Engineer: The starting design is a 94-residue minibinder against an XRE family transcriptional regulator from Alcaligenes.

Target sequence: MVEPLSELLRVRITPSQKQNFSEAAALAGITPSEYARRLLTSSDSIQTELEALRYAIELLTEDKRTVLETLLLLREIVPLEKAKKAHQRMSTLGYQPVHLEE

Starting binder: SEEELEELKSLLKELREKVKEVVEEIKEEEESGGGEGGFYSNLSPPAKKKLIAIYKAIVYVGYRIRAKVDDEEVEELVDEIIDLAEEVIDFLEQ

Predicted complex (target, then binder):
């Protein structure tokens, strides 16, 4: 049973606390709001960490050359950076950004 | 839970073994002069950046586990994994 996200909690935090939250969330691949929500709602659960460990083991178990070639050919390193440059260049010229990695 | 803790320990032990293998290979490359024949020594800058990101993610996950789990064996495994992962990162960033 899932409750809707209908409520807002506001707290003042130090600049260092905000930076730490933002960096931790970025490393986990989620927003700072989601990171904070996980800390509030599941203090004893380690499922996110277990998923991350399973993923890390998968990456390190594959042939290291094959894994790196696959990751480099995917759009997370090379095509994404080219798409970001294209998006910025088009925005500077007044065009709407398009995804170029297809 | 007790089931989650057992799975965590098993995964940490496996990850430690995998990261140790990488560190050992890097040390062998350094002993052989480190340059032209080594896989890690000859990675392109984009490949190094991607691999560094993987090991930084491992360190982050270790830090998160340390914050959530109060178990002596887990603490030792995580600390060892972080140390090993940081050795890999340091080598790749040089």

How does it sit?

Analyst: All structures and binding effects here are predictions; none of these binders has been made or tested. The binder's first two helices lie along a largely nonpolar helical stretch of the target. From helix 1, L8, L11 and L15 cover target I46, L50, L53 and I57. From helix 2, I54, I58, V61 and I65 meet target L59, A56, A52 and L53. At one end, binder K68 forms a salt bridge with target E49. At the other, binder loop residues F39 and L43 rest against target L68. This design is the baseline until a trial improves on it.

Engineer: Does E4→P + I65→G enhance binding to the target?

Analyst: No, it sharply reduces predicted binding. In the baseline, binder E4 hydrogen-bonds to target Q47, and binder I65 lies against target E49 and L53. The variant cannot be placed reliably. Proline cannot make that hydrogen bond, glycine has no side chain to bury, and both can destabilize helices, so either could be responsible.

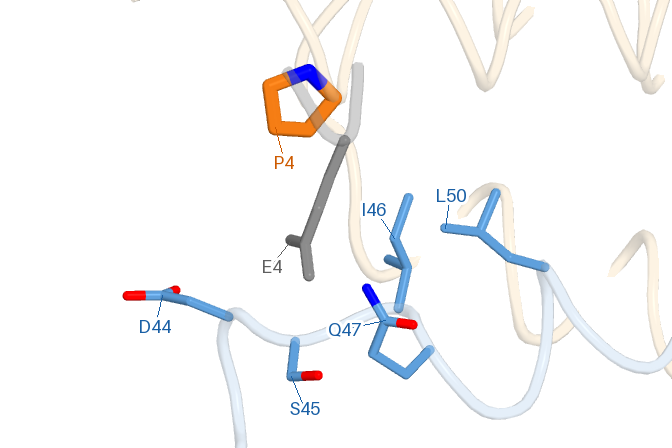
E4→P overlaid on the baseline pose near target I46, Q47 and L50, with the old side chain gray, the new one orange and target residues blue. The close-ups each come from a single predicted structure, whose polar contacts are dashed; the text counts only contacts that most of the models share.

Engineer: Quick check on E4→Y + L15→M + K50→Q + K68→Y: gain, loss, or wash?

Analyst: A predicted loss, with no dependable picture of the complex. Binder L15 and K50 normally meet target I57 and L71, while binder K68 bonds to the backbone of target S45 and pairs with E49. Tyrosine cannot keep that salt bridge, which is one possible cause among several.

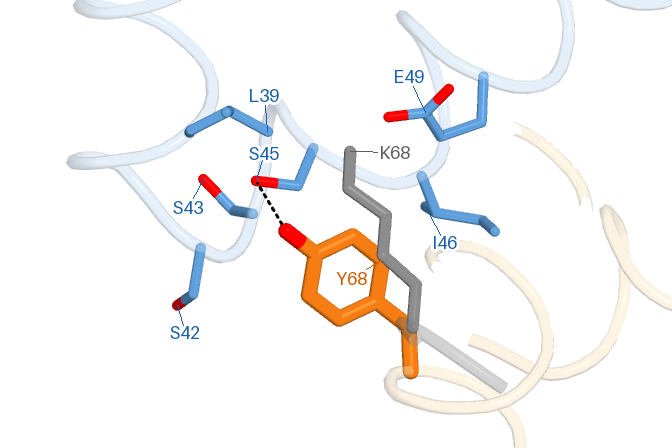
K68→Y near target S45, I46 and E49.

Engineer: Could F39→Y + L43→V + I65→M + K68→M weaken the interaction?

Analyst: Yes, it is expected to weaken it greatly. These changes disturb both ends of the interface, the loop over target L68 and the part of helix 2 over target E49. The variant's position is too uncertain to tell which matters more.

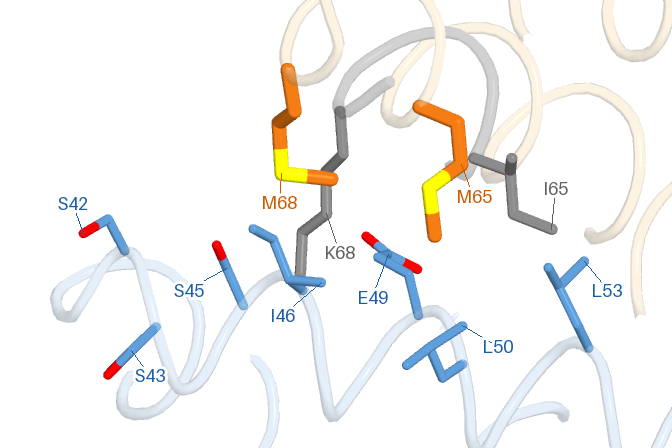
K68→M and I65→M near target I46, E49 and L53.

Engineer: What is the expected effect of F39→Y + P46→V + Y60→A + R64→K?

Analyst: It is expected to diminish binding. Binder Y39 gains a hydrogen bond to the backbone of target K64 but gives up phenylalanine's contacts with target R65 and L68. Binder V46 and A60 make no lasting contact, and the new lysine only grazes target E49, where arginine met both L39 and E49. The added bond apparently cannot offset so much lost packing.

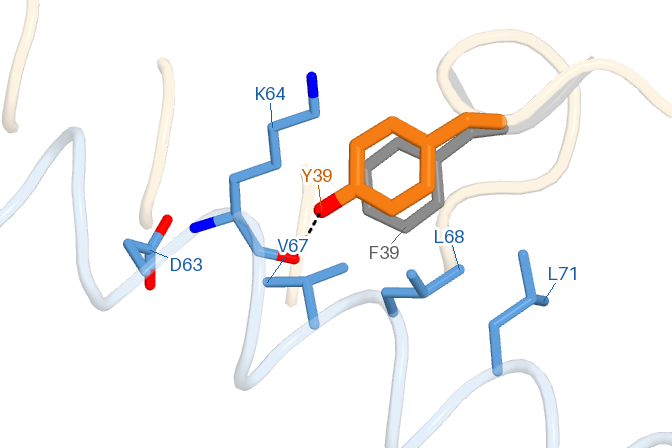
F39→Y near target K64 and L68, with the old binder overlaid on the new pose.

Engineer: Does A47→G + Y60→F + G62→L + V78→A enhance binding?

Analyst: No, predicted binding is essentially unaltered. Binder F60 keeps target A24 and adds Y35, and binder L62 brushes target L53, but binder G47 and L43 lose touch with target L68. Binder position 78 has no stable contact either way. Small gains and losses may cancel, and the baseline stays.

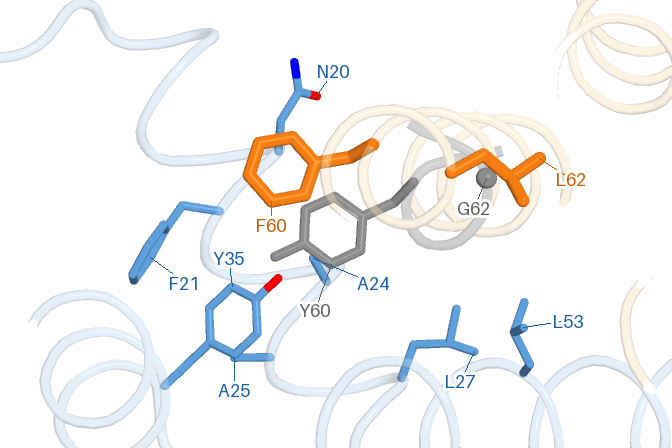
Y60→F and G62→L near target A24, Y35 and L53.

Engineer: L8→K + P46→Q: gain, loss, or wash?

Analyst: A computed loss, and the binder's placement becomes uncertain. Binder L8 sits against target I46 and L50, a nonpolar patch where lysine's charge is probably costly. Binder P46 only skims target L72, though its replacement may contribute too.

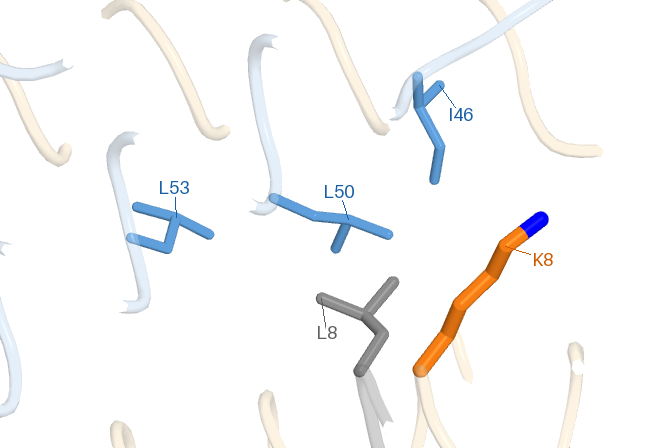
L8→K near target I46, L50 and L53.

Engineer: Could E4→S + L15→T weaken the interaction?

Analyst: Yes, it is predicted to. Binder S4 loses glutamate's hydrogen bond to target Q47, and binder T15 only brushes target I57, which leucine covered. Both side chains seem too short. Farther along, binder K18 and L43 come away from target T61 and L68.

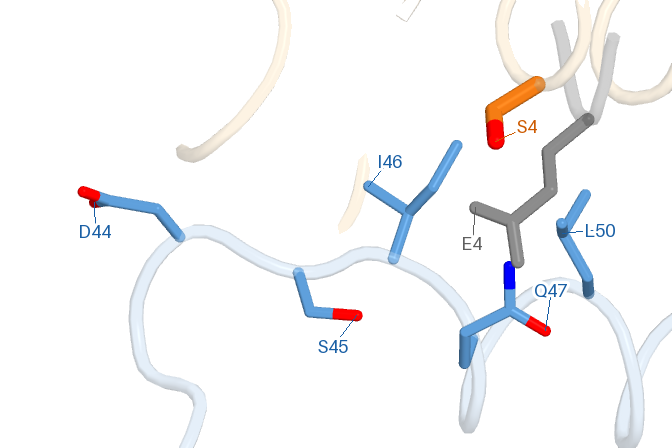
E4→S near target I46, Q47 and L50.

Engineer: What should I expect from L8→V + L15→A + I58→Y + Y60→F?

Analyst: Greatly diminished binding is expected, with no reliable arrangement to inspect. Shrinking the two binder leucines probably uncovers target I46, L50 and I57. Meanwhile, a tyrosine may be too bulky for the spot where binder I58 meets target A56.

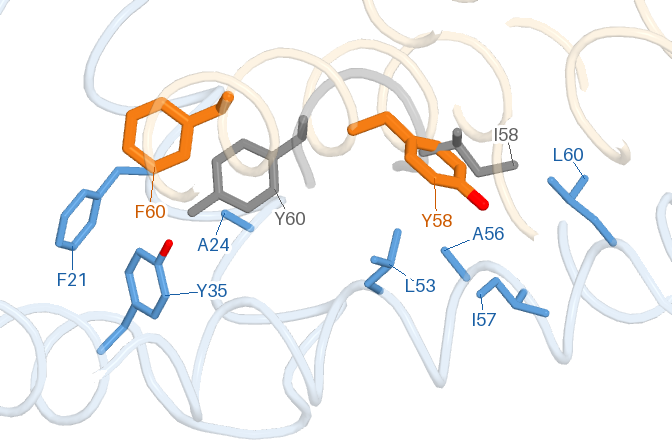
Y60→F and I58→Y near target A24, Y35, A56 and I57.

Engineer: Does K18→S + I54→S enhance binding?

Analyst: No, it reduces modelled binding. Binder K18 lies along target L60 and T61, showing how lysine's long carbon chain can serve as packing, and binder I54 meets target L59. Small, polar serines probably replace neither contact, though the variant's geometry is unresolved.

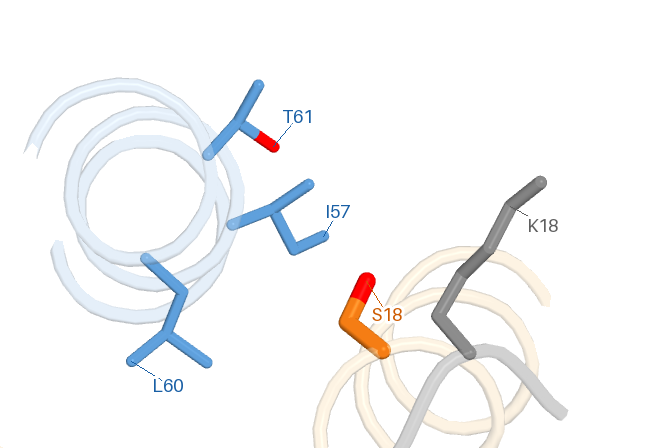
K18→S near target I57, L60 and T61.

Engineer: Quick check on L11→I + E14→W + V61→F + R64→G: gain, loss, or wash?

Analyst: A large predicted loss, without a trustworthy placement. Binder L11 nestles among target L50, L53, R54 and I57, where even different branching could matter. Rings at binder positions 14 and 61 might crowd target I57 and A52, and glycine removes the side chain that reached target L39 and E49. No single change can be blamed.

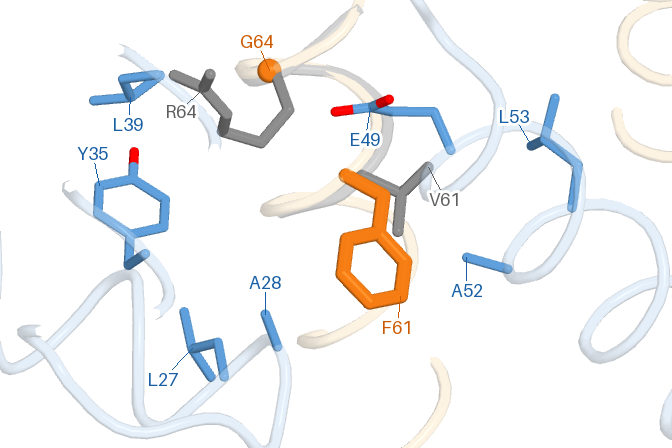
V61→F and R64→G overlaid on the baseline pose near target L39, E49 and A52.

Engineer: Could K50→V + A53→S + Y55→F + G62→L weaken the interaction?

Analyst: Unlikely; it is predicted to strengthen it, and all four changes enter the baseline. Binder V50 contacts target L68, L71 and R75, whereas lysine met only L71, and binder F55 settles against target L60, which tyrosine merely skimmed. Binder S53 lightly touches target E23 and R75, as binder L62 does target L53. Better nonpolar packing and removing a positive charge near target R75 may outweigh a lost salt bridge between binder E25 and target K64, but the credit belongs to the group.

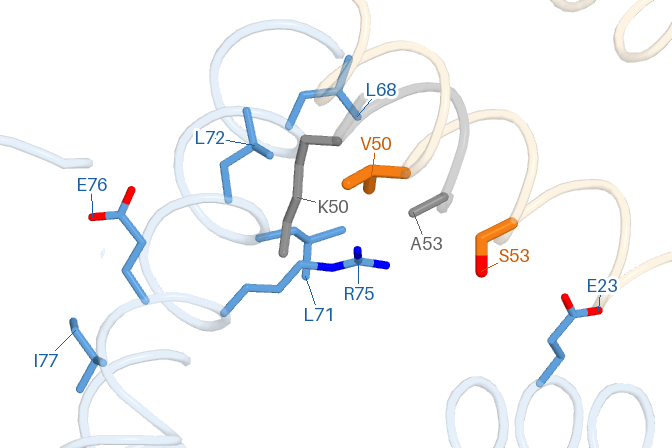
K50→V and A53→S near target E23, L68, L71 and R75.

Engineer: What is the expected effect of V19→R + A47→V on that baseline?

Analyst: It is expected to diminish binding. Binder R19 stays marginal at target L60. Binder V47 makes firmer contact with target L68, but binder L43 and V50 both lose theirs, so the larger side chain may displace its neighbours. Salt bridges gained elsewhere do not appear to compensate.

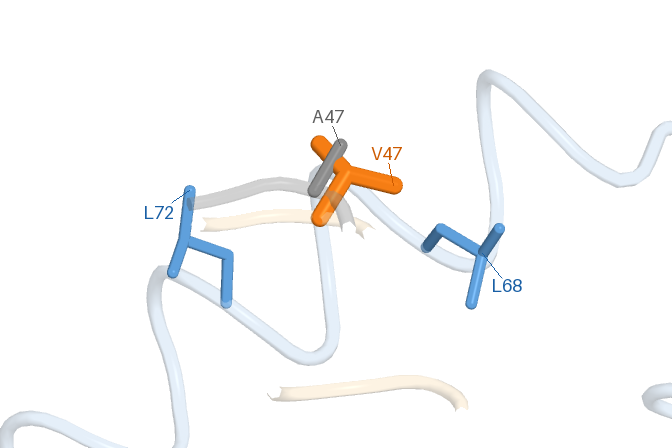
A47→V near target L68 and L72.

Engineer: Does E4→R + R64→K enhance binding?

Analyst: No, computed binding is about the same, so neither is kept. Binder R4 loses the hydrogen bond to target Q47 but still lies across I46 and L50, and the new lysine still meets target E49. At binder position 4, reach may matter more than charge.

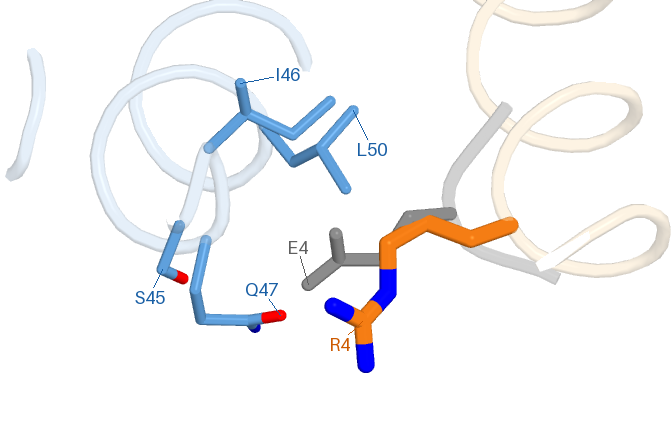
E4→R near target I46, Q47 and L50.

Engineer: E4→Y + K18→Y + Y40→W + K68→Q: gain, loss, or wash?

Analyst: A modelled loss. Binder Q68 hydrogen-bonds to target S45 but cannot form lysine's salt bridge with E49. Binder Y4 and L8 lose target I46, and binder W40 loses a faint contact with target K64. These losses seem to outweigh gains such as binder Y18 reaching target I57.

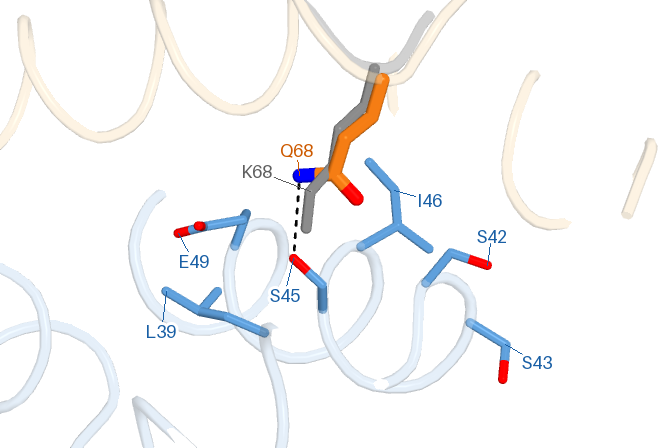
K68→Q near target S45, I46 and E49.

Engineer: Could E4→S + E14→F + F39→H + Y60→T weaken the interaction?

Analyst: Yes, the prediction is weaker binding. Binder F14 keeps the contact with target I57, but the other replacements retain only glancing ones: S4 with target I46 and Q47, H39 with target R65, and T60 with target N20 and A24. These smaller side chains probably cover too little surface.

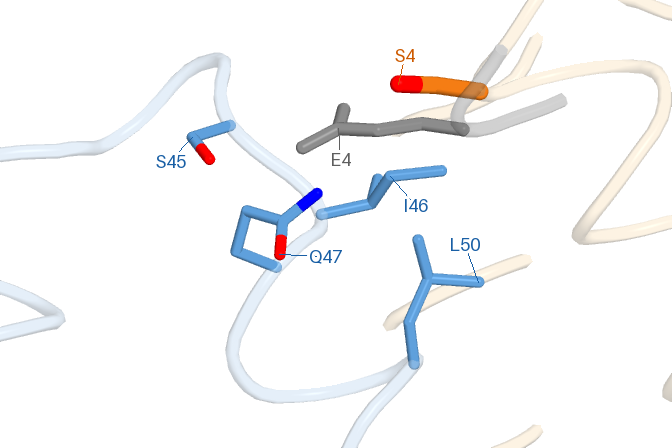
E4→S near target S45, I46 and Q47.

Engineer: In short, what is the expected effect of E4→K + E7→F + F39→H + Y60→N?

Analyst: Binding is expected to fall. Binder F7 trades a salt bridge with target R54 for contact with L50. Binder H39 misses target L68, and binder N60 misses target A24. Binder K4 only grazes target Q47, so length alone does not secure that position's contacts.

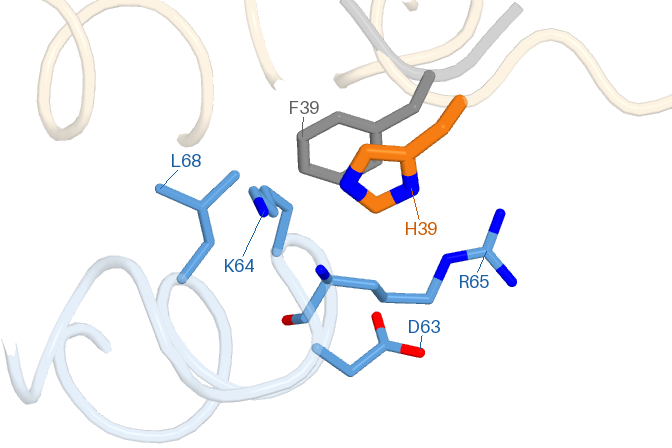
F39→H near target K64, R65 and L68.

Engineer: Does P46→E + R64→I enhance binding?

Analyst: Yes, it greatly enhances predicted binding, and both changes are kept. Binder I64 fits against target Y35, L39 and E49, where the baseline's arginine met only E49. Binder E46 just brushes target L72, as proline did. The contacts suggest that isoleucine suits this partly hydrophobic patch, although no trial separates the two changes.

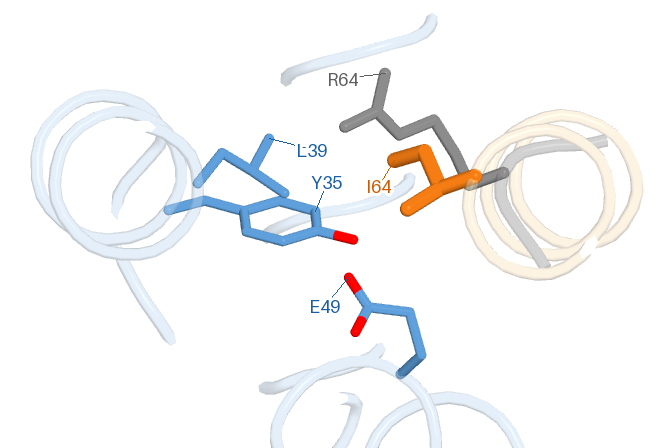
R64→I near target Y35, L39 and E49.

Engineer: Which design is best overall?

Analyst: The one carrying P46→E + K50→V + A53→S + Y55→F + G62→L + R64→I. It is predicted to bind far better than the start, and its interface is modelled with confidence.

Final binder: SEEELEELKSLLKELREKVKEVVEEIKEEEESGGGEGGFYSNLSPEAKKVLISIFKAIVYVLYIIRAKVDDEEVEELVDEIIDLAEEVIDFLEQ

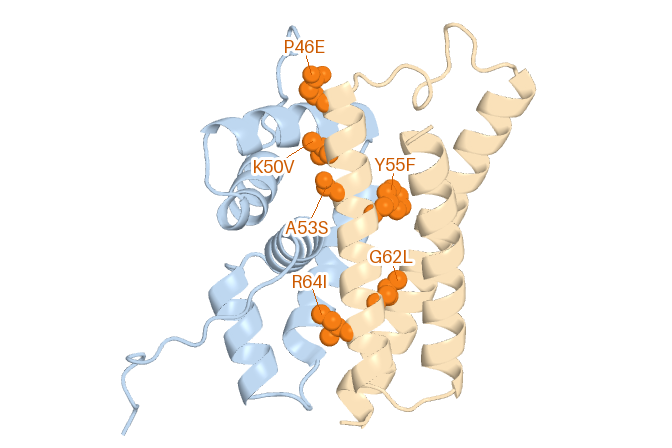
The whole final complex, with the target pale blue, the binder pale orange and side chains that differ from the start as orange spheres.

Engineer: What does this target want from a binder?

Analyst: The predictions favor continuous nonpolar cover from target I46 to L72. On the binder, that means leucines at 8, 11 and 15, aliphatic side chains at 54, 58, 61 and 65, and F39, L43 and L51 around target L68. The improved designs extend that cover with binder V50, F55 and I64, each introduced alongside other changes. An aromatic ring at binder position 60 maintains contact with target A24.

Around the edges, they favor long side chains that pack or pair: binder E4 at target I46 and Q47, binder E7 at target R54, binder K18 along target L60 and T61, and binder K68 at target E49.

They disfavor designs that shrink the central side chains, crowd them with rings, put charge at binder position 8, or replace helical contact residues with proline or glycine. Variants that replace binder F39 or K68, or enlarge A47, also fare worse. Because the changes come in groups, these preferences are inferences, but the recurring lesson is to avoid trading nonpolar packing for an extra hydrogen bond or salt bridge.